# A nanobody interface on a TfoX C-terminal domain protein

The target, a TfoX C-terminal domain-containing protein from Actinomycetota: MTAPDCAFGLTKLPNIGKQTAALLEAAGIATPAELRRVGSVDAAVRMAAVRPDDPPCRSMLSGLEGAIRGVRWHVIPQHQREALWREYQLRLAAQARQAGESPG

The starting binder, a nanobody of 118 residues: QVQLVESGGGLVQAGGSLRLSCAASRSTFSIGIMGWYRQAPGKQRELVADIFDDELAEYADSVKGRFTIARDNAKNTAYLQMNSLKPEDTAVYYCNAFLVGRGLRWLWGQGTQVTVSS

Predicted structure:
Amino acid sequence: MTAPDCAFGLTKLPNIGKQTAALLEAAGIATPAELRRVGSVDAAVRMAAVRPDDPPCRSMLSGLEGAIRGVRWHVIPQHQREALWREYQLRLAAQARQAGESPG
Amino acid sequence: QVQLVESGGGLVQAGGSLRLSCAASRSTFSIGIMGWYRQAPGKQRELVADIFDDELAEYADSVKGRFTIARDNAKNTAYLQMNSLKPEDTAVYYCNAFLVGRGLRWLWGQGTQVTVSS
């Protein structure tokens, strides 16, 4: 089953290229409407679960938010981009709970 | 392989100051949240302070106004300035950092003893 219309739809959004669209689809987000409903931080967390060794970076997270807003990511005020990045880090960090107590 | 190297602990009289440092050795990865936890004998480890890569800092109520956390992102190093130390601040202080990339995980330092005598 190919999903060319869904992938094509995502790549029409600002900041979203073919690789980002493919990662979104692998994370269960196939359309612009789904991305808007999920939100940038939740989308990035799902994408990180698909690709934990190369999770969404700061620029990719800002790009997702820009795609949702319909703007290029640098149009988003820096303090807002920083707040999104902090929220994302907190979500990833909570999920990455270490097994056992470090310092033994 | 990334490790956190802590320094700056020791023995100090009440009212004194110490500065802890924590450096991420051989790191080419993004270091997100950095911070310190402390653990006194027989007690649970507790958060002291953390700091995001944009330098926004948060503190435990017990240290607000006395401790200051800062970081130098070019060196992947965090600093904890501890002023007005009290005997109840005596603990092993552990630096931690959240590694973003190459497996999302927390890194912990080996711990440094801080002892505050009355």
């Amino acid at each position: 089953m190919t999903a060319p219309d869904c992938a094509f739809g995502l790549t029409k959004l600002p900041n979203i290229g073919k690789q980002t669209a493919a990662l979104l689809e692998a994370a269960g987000i196939a359309t612009p409407a789904e991305l808007r409903r999920v939100g940038s931080v939740d989308a990035a967390v799902r994408m990180a679960a698909v690709r934990p060794d190369d999770p969404p970076c700061r620029s990719m997270l800002s790009g997702l938010e820009g795609a949702i807003r319909g703007v290029r990511w640098h149009v988003i005020p820096q303090h807002q981009r920083e707040a999104l990045w902090r929220e994302y880090q907190l979500r990833l960090a909570a999920q990455a709970r270490q097994a056992g107590e470090s310092p033994g | 392989q990334v490790q956190l190297v802590e320094s700056g602990g020791g023995l100090v009289q009440a009212g004194g100051s110490l500065r802890l440092s924590c450096a991420a050795s051989r790191s080419t990865f993004s270091i997100g949240i950095m911070g310190w936890y402390r653990q006194a004998p027989g007690k649970q480890r507790e958060l002291v302070a953390d700091i995001f890569d944009d330098e926004l800092a948060e503190y435990a109520d017990s240290v607000k106004g006395r401790f200051t956390i800062a970081r130098d992102n070019a060196k992947n190093t965090a600093y904890l300035q501890m002023n007005s130390l009290k005997p109840e601040d005596t603990a092993v202080y552990y630096c931690n950092a959240f590694l973003v990339g190459r497996g999302l995980r927390w890194l912990w330092g080996q711990g440094t003893q801080v002892t505050v005598s009355s």

The site centred on a helical stretch of the target bearing Glu82, Trp85, Arg86 and Gln89, followed by the nonpolar Leu90, Leu92, Ala93 and Ala96. Nearby lay Arg58 and a loop containing Pro52 and Pro55. The binder's CDR1 and CDR2 loops mainly faced the polar part, while CDR3 covered the nonpolar part and reached the loop.

Numbering is sequential along each chain and follows no antibody convention. All structures and binding effects here were computed, and none should be taken as an experimental finding. Each step was compared with the parent sequence, meaning the best design up to that point.

## The CDR3 loop and its base

Scoring L107G suggested far poorer binding to the target. Binder Leu107 had made no steady target contact, yet with glycine the binder could not be placed reliably. The contacts did not explain this, although glycine may have loosened the base of CDR3, between the contacting residues Trp106 and Trp108. Leucine stayed.

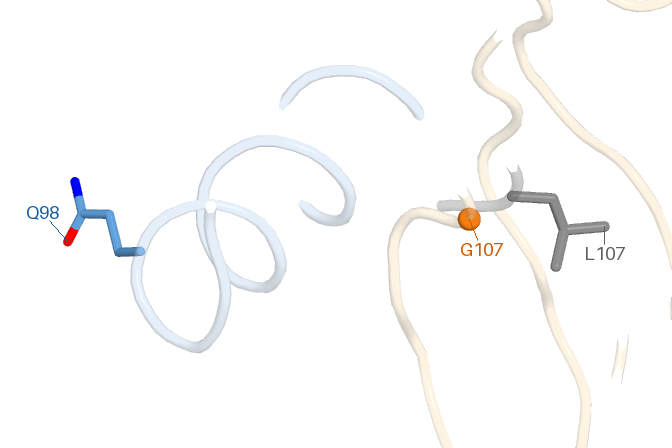
L107G is shown near target Gln98, with the old side chain gray, the new one orange and the target's residues blue. The close-ups each come from a single predicted structure, whose polar contacts are dashed; the text follows the consensus of the predictions, so the two can differ.

Relative to the parent sequence, R102F seemed to leave predicted complex formation about the same. Arginine and phenylalanine both made a backbone-to-backbone hydrogen bond with target Asp53, a contact that presumably depended little on the side chain. The substitution was not kept.

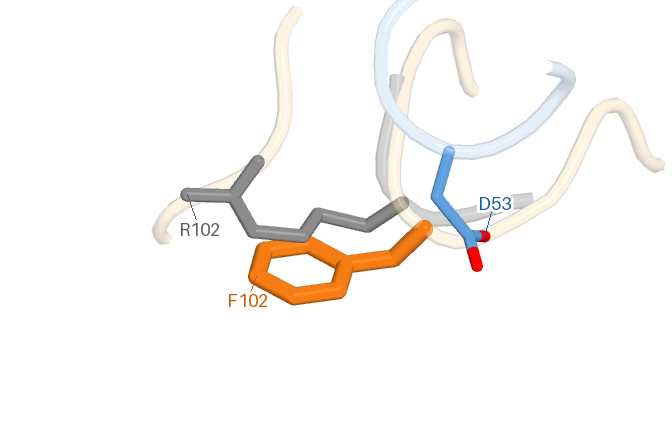
R102F is shown beside target Asp53.

## CDR1 and CDR2 along the helix

If the binder underwent G32L, its complex was expected to form about as readily. In CDR1, Gly32 had only grazed target Gln89, and leucine did no more than brush Gln89 and Trp85. Binder Val100 gained contact with target Pro55, while binder Arg102 lost its backbone hydrogen bond, perhaps an even exchange. The parent sequence stood.

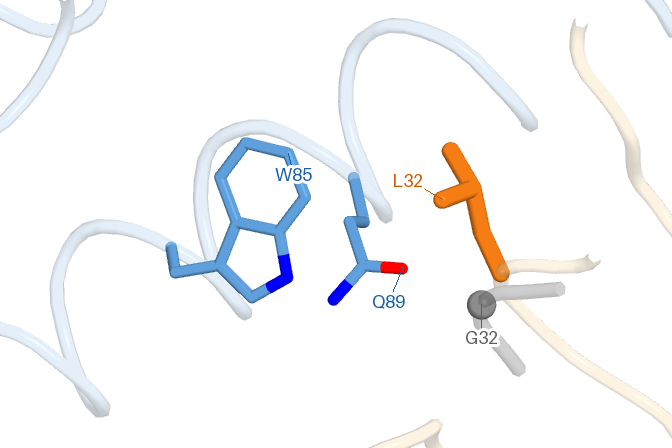
G32L is shown with target Trp85 and Gln89.

For F52I, the computed call was far worse. Binder Phe52, in CDR2, had rested against target Arg86 and Leu90, whereas the isoleucine variant had no dependable binding geometry and was discarded. Hydrophobicity alone was apparently not enough here.

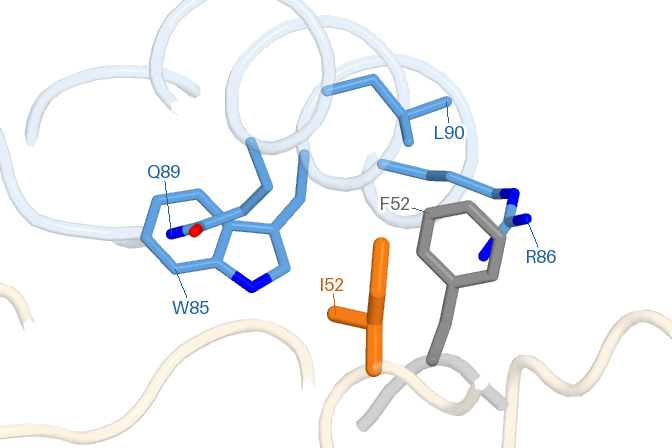
F52I is shown with target Trp85, Arg86, Gln89 and Leu90.

Together, I33Q and F52W in the binding region were predicted to disfavor binding strongly. Binder Ile33 had lain against target Gln89 and Leu90, hydrogen bonding to Gln89 through its backbone, while Phe52 covered Arg86 and Leu90. No convincing complex emerged, and this step could not divide the blame. Neither substitution was kept.

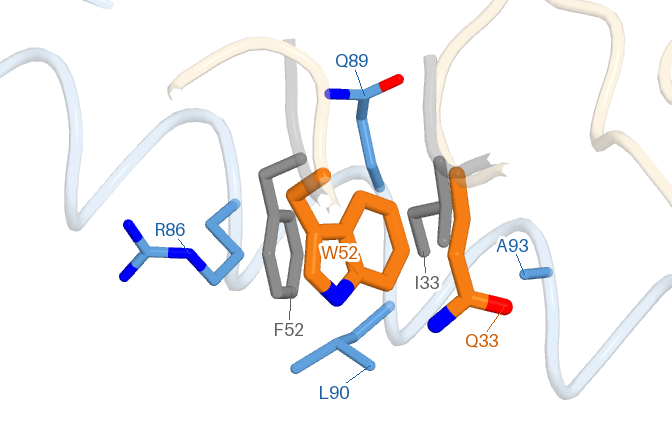
I33Q and F52W are shown with target Arg86, Gln89, Leu90 and Ala93.

Evaluation of I33L pointed to poorer predicted binding. The fit against target Gln89 and Leu90 gave way to an uncertain placement. Since leucine matches isoleucine in size and nonpolar character, the position of the branch probably mattered. Ile33 remained.

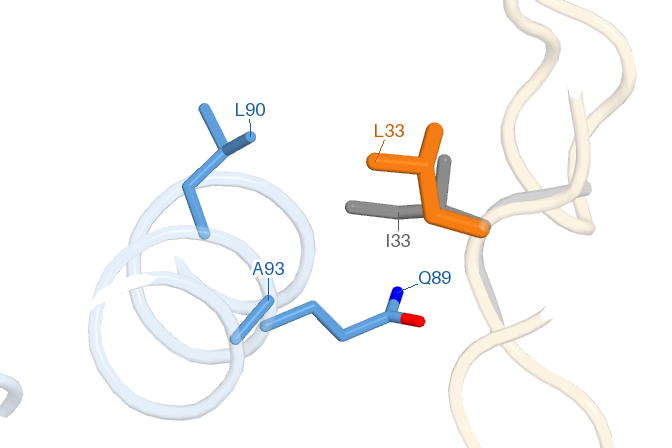
I33L is shown with target Gln89, Leu90 and Ala93.

Compared with the parent sequence, D54W appeared to disfavor complex formation in the model. Binder Asp54 had formed a salt bridge with target Arg86, despite the like charge of target Glu82 nearby. Tryptophan left no well-defined complex, suggesting that the lost bridge or added bulk outweighed any relief from repulsion. Aspartate stayed.

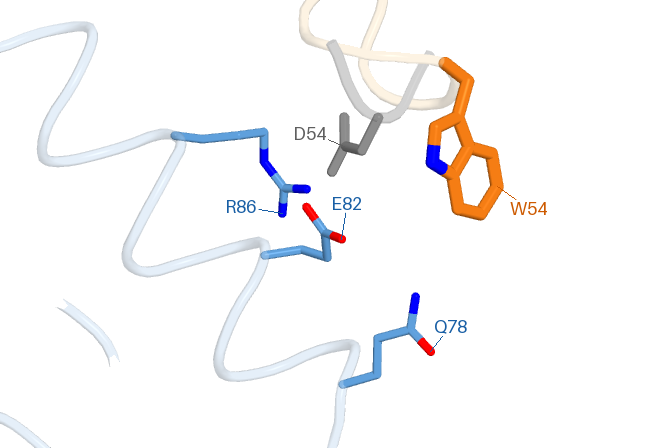
D54W is laid onto the earlier design's pose, with target Gln78, Glu82 and Arg86.

With F52W alone, the complex was expected to form far less readily. The larger ring yielded no trustworthy counterpart to phenylalanine's packing against target Arg86 and Leu90, possibly for lack of room. This substitution, again discarded, could account for the earlier paired loss, leaving the effect of I33Q unknown.

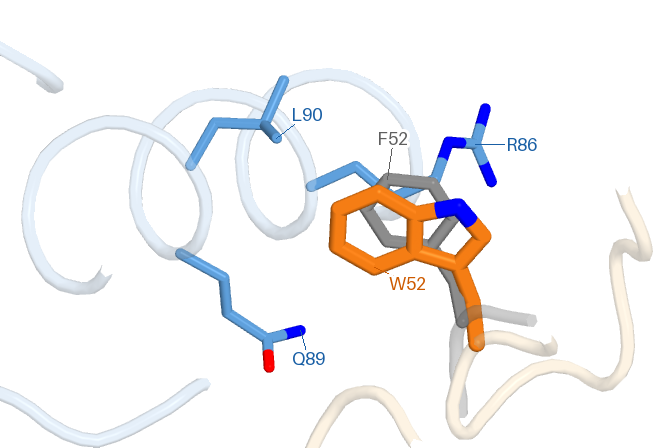
F52W is shown with target Arg86, Gln89 and Leu90.

For F52N, the prediction was better binding. Asparagine traded the ring's packing for a hydrogen bond to target Gln89. Around it, binder Asp50 gained a salt bridge to target Arg86, binder Asp54 switched its bridge from Arg86 to target Arg58, and binder Leu56 reached target Glu82, although binder Leu104 left target Pro55. A small polar residue seemingly allowed a network that the nonpolar phenylalanine, isoleucine and tryptophan did not. F52N entered the parent sequence.

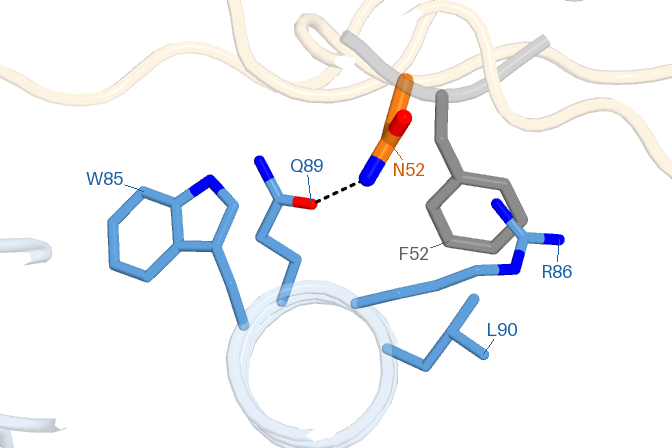
F52N is shown with target Trp85, Arg86, Gln89 and Leu90.

Within CDR2, L56Y was predicted to disfavor binding. Binder Leu56 had leaned on target Glu82 and Arg86, with a backbone hydrogen bond to the latter. Tyrosine kept only the Arg86 packing, and binder Asp50 lost its salt bridge. The ring may have disturbed the arrangement around that arginine, and it was not adopted.

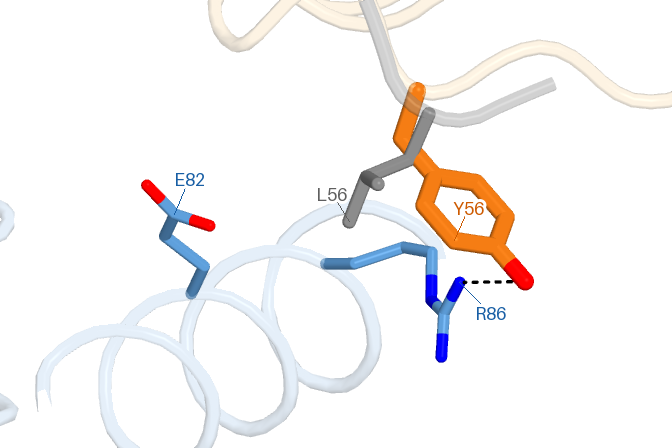
L56Y is shown with target Glu82 and Arg86.

## The middle of CDR3 and the acidic residues of CDR2

Scoring G101Y suggested better binding, and it joined the parent sequence. Binder Gly101 had only skimmed target Asp53, and tyrosine made no lasting target contact. Elsewhere, binder Ile31 settled against target Pro55, Trp85 and Tyr88. Binder Ile33 lost target Leu90, and binder Leu56 lost its Glu82 contact and its hydrogen bond to Arg86. The benefit was probably indirect, perhaps through a change in loop shape.

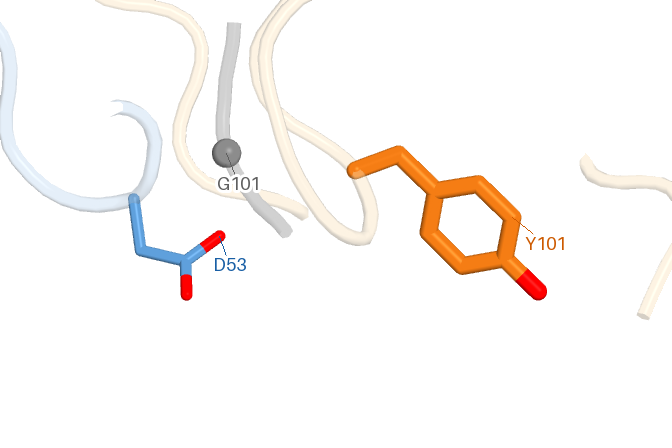
G101Y is shown near target Asp53.

Against this parent sequence, D54K with L56Y seemed to disfavor modelled complex formation severely. Binder Asp54 had bridged to target Arg58 and touched Glu82, while binder Leu56 lay against target Arg86. The variant found no reliable placement and was dropped. Lysine might have repelled Arg58, but L56Y had already been harmful alone, so the charge reversal could not be judged separately.

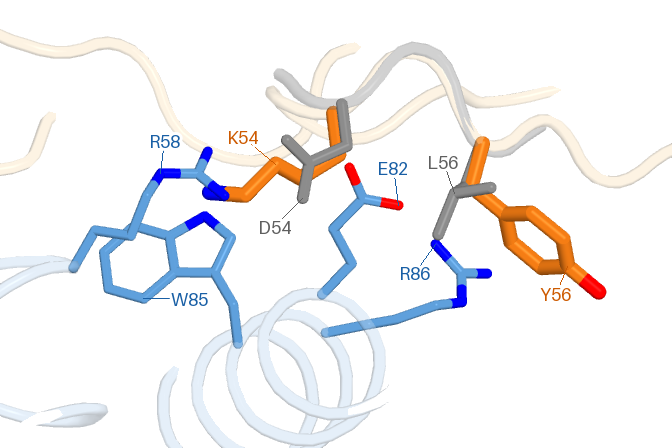
D54K and L56Y are laid onto the earlier design's pose, with target Arg58, Glu82, Trp85 and Arg86.

If the binder took both D53F and L56G, its complex was predicted to form much less readily. Binder Asp53 had made a salt bridge with target Arg58, hydrogen bonded to Trp85 and Gln89, and rested on Trp85. Without that carboxylate and the leucine beside target Arg86, the binding geometry was unresolved. Either loss could have contributed, and both residues were retained.

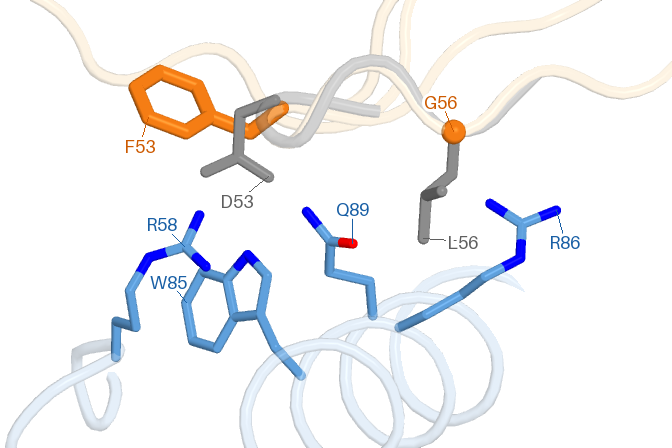
D53F and L56G are laid onto the earlier design's pose, with target Arg58, Trp85, Arg86 and Gln89.

## Around target Pro55 and Trp85

For L104Y, the computed verdict was far worse. Binder Leu104, in CDR3, had sat against target Pro55 and Leu92. Tyrosine kept both, added target Ala48 and Pro52, and hydrogen bonded to the Ala48 backbone, while binder Leu56 regained its bond to Arg86. However, binder Ile31, Asn52 and Asp53 lost packing against target Tyr88, Gln89 and Trp85, respectively. Local gains apparently came at the expense of the wider fit, and leucine stayed.

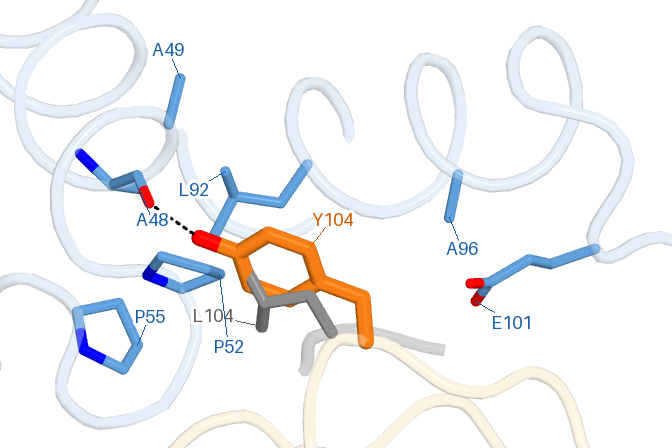
L104Y is shown with target Ala48, Ala49, Pro52, Pro55, Leu92, Ala96 and Glu101.

At the same position, L104F was predicted to disfavor binding. Phenylalanine touched the same target residues as tyrosine, without the hydrogen bond. Binder Ile31 and Asp53 again lost packing against Tyr88 and Trp85, and binder Val100 parted from target Asp53. Both rings may have nudged the binder away from the helix. The parent sequence was unchanged.

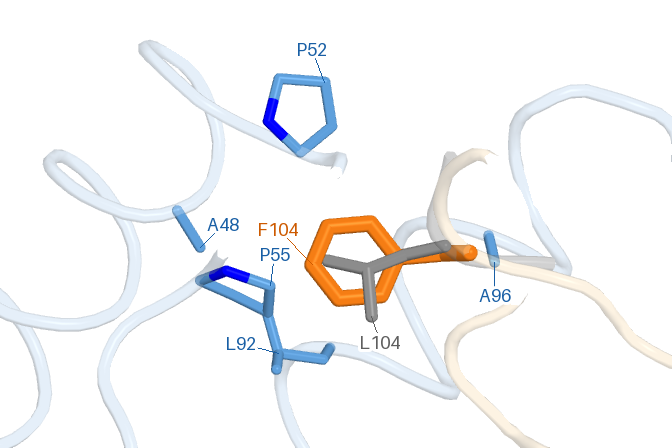
L104F is shown with target Ala48, Pro52, Pro55, Leu92 and Ala96.

Evaluation of V100I with R102G indicated better predicted binding. Binder Val100 had contacted target Asp53 and Pro55, whereas isoleucine lay against target Trp85 and Gln89. Binder Arg102 had scarcely reached target Asp53, and glycine made no steady contact. Binder Leu104 gained target Pro52, while binder Ile31 lost its packing on Pro55, Trp85 and Tyr88. Isoleucine may have fitted the helix better, or glycine may have let the loop resettle, but neither was tested alone. Both were carried forward.

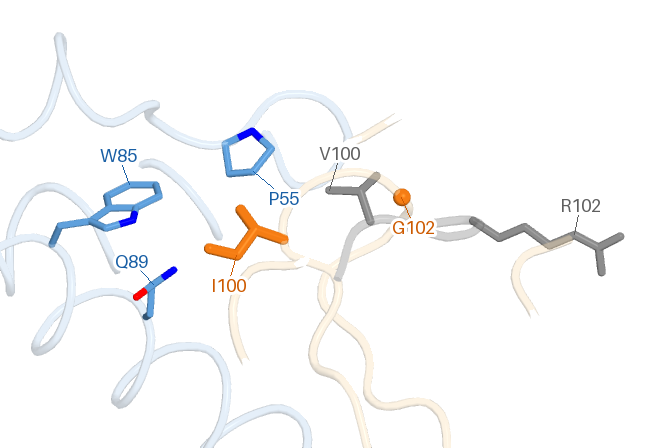
V100I and R102G are shown with target Pro55, Trp85 and Gln89, the old binder laid onto the new pose.

Relative to that parent sequence, D53G appeared to weaken predicted complex formation greatly and was rejected. Glycine removed the binder side chain that linked target Arg58, Trp85 and Gln89, and no credible complex remained. Because no bulk was added, the missing carboxylate was the likeliest cause.

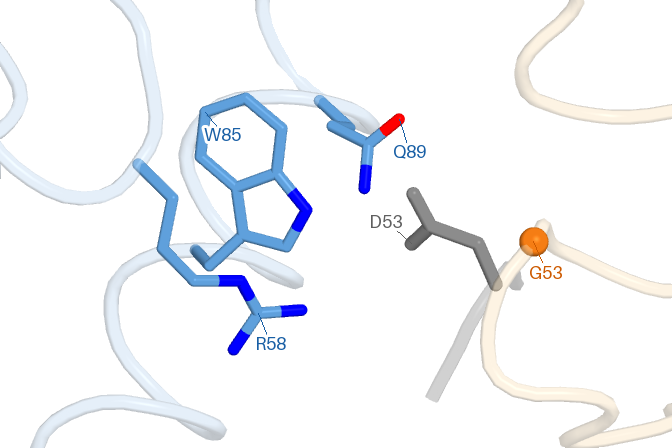
D53G is shown with target Arg58, Trp85 and Gln89.

## The interface as a whole

The best design carried F52N, V100I, G101Y and R102G: QVQLVESGGGLVQAGGSLRLSCAASRSTFSIGIMGWYRQAPGKQRELVADINDDELAEYADSVKGRFTIARDNAKNTAYLQMNSLKPEDTAVYYCNAFLIYGGLRWLWGQGTQVTVSS

It was predicted to bind far better than the starting nanobody, with moderate confidence in the modelled interface.

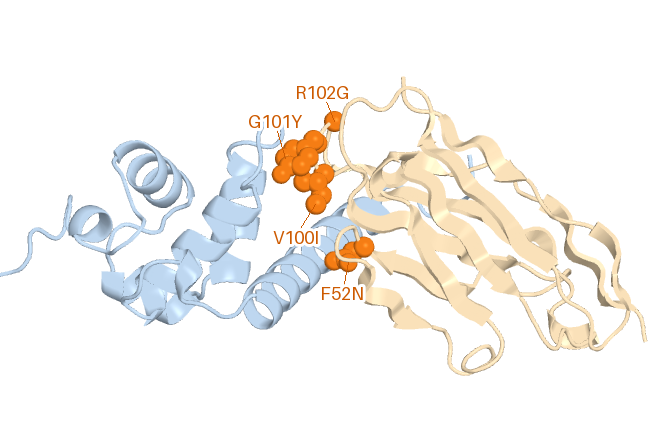
The whole final complex is shown with the target pale blue, the binder pale orange and the side chains that differ from the start as orange spheres.

The predictions favored a compact, polar and acidic CDR2. Binder Asp53 engaged target Arg58, Trp85 and Gln89, supported by Asp54 at Arg58, Asp50 at Arg86 and a small hydrogen-bonding Asn52 at Gln89. Around this network they favored aliphatic binder residues: Ile33 and Ile100 at target Gln89, Leu56 at Glu82 and Arg86, and Leu104 at Pro52 and Pro55. Binder Phe98 and Trp106 covered target Ala93 and Ala96 but were never varied. Tyr101 appeared to help indirectly, and Ile100 and Gly102 were supported only as a pair.

The predictions argued against removing the binder's acids at 53 or 54, placing isoleucine or tryptophan at 52, exchanging Ile33 for leucine, or putting glycine at 107. They also disfavored tyrosine at 56 and both aromatic residues tried at 104, even where a larger side chain touched more of the target.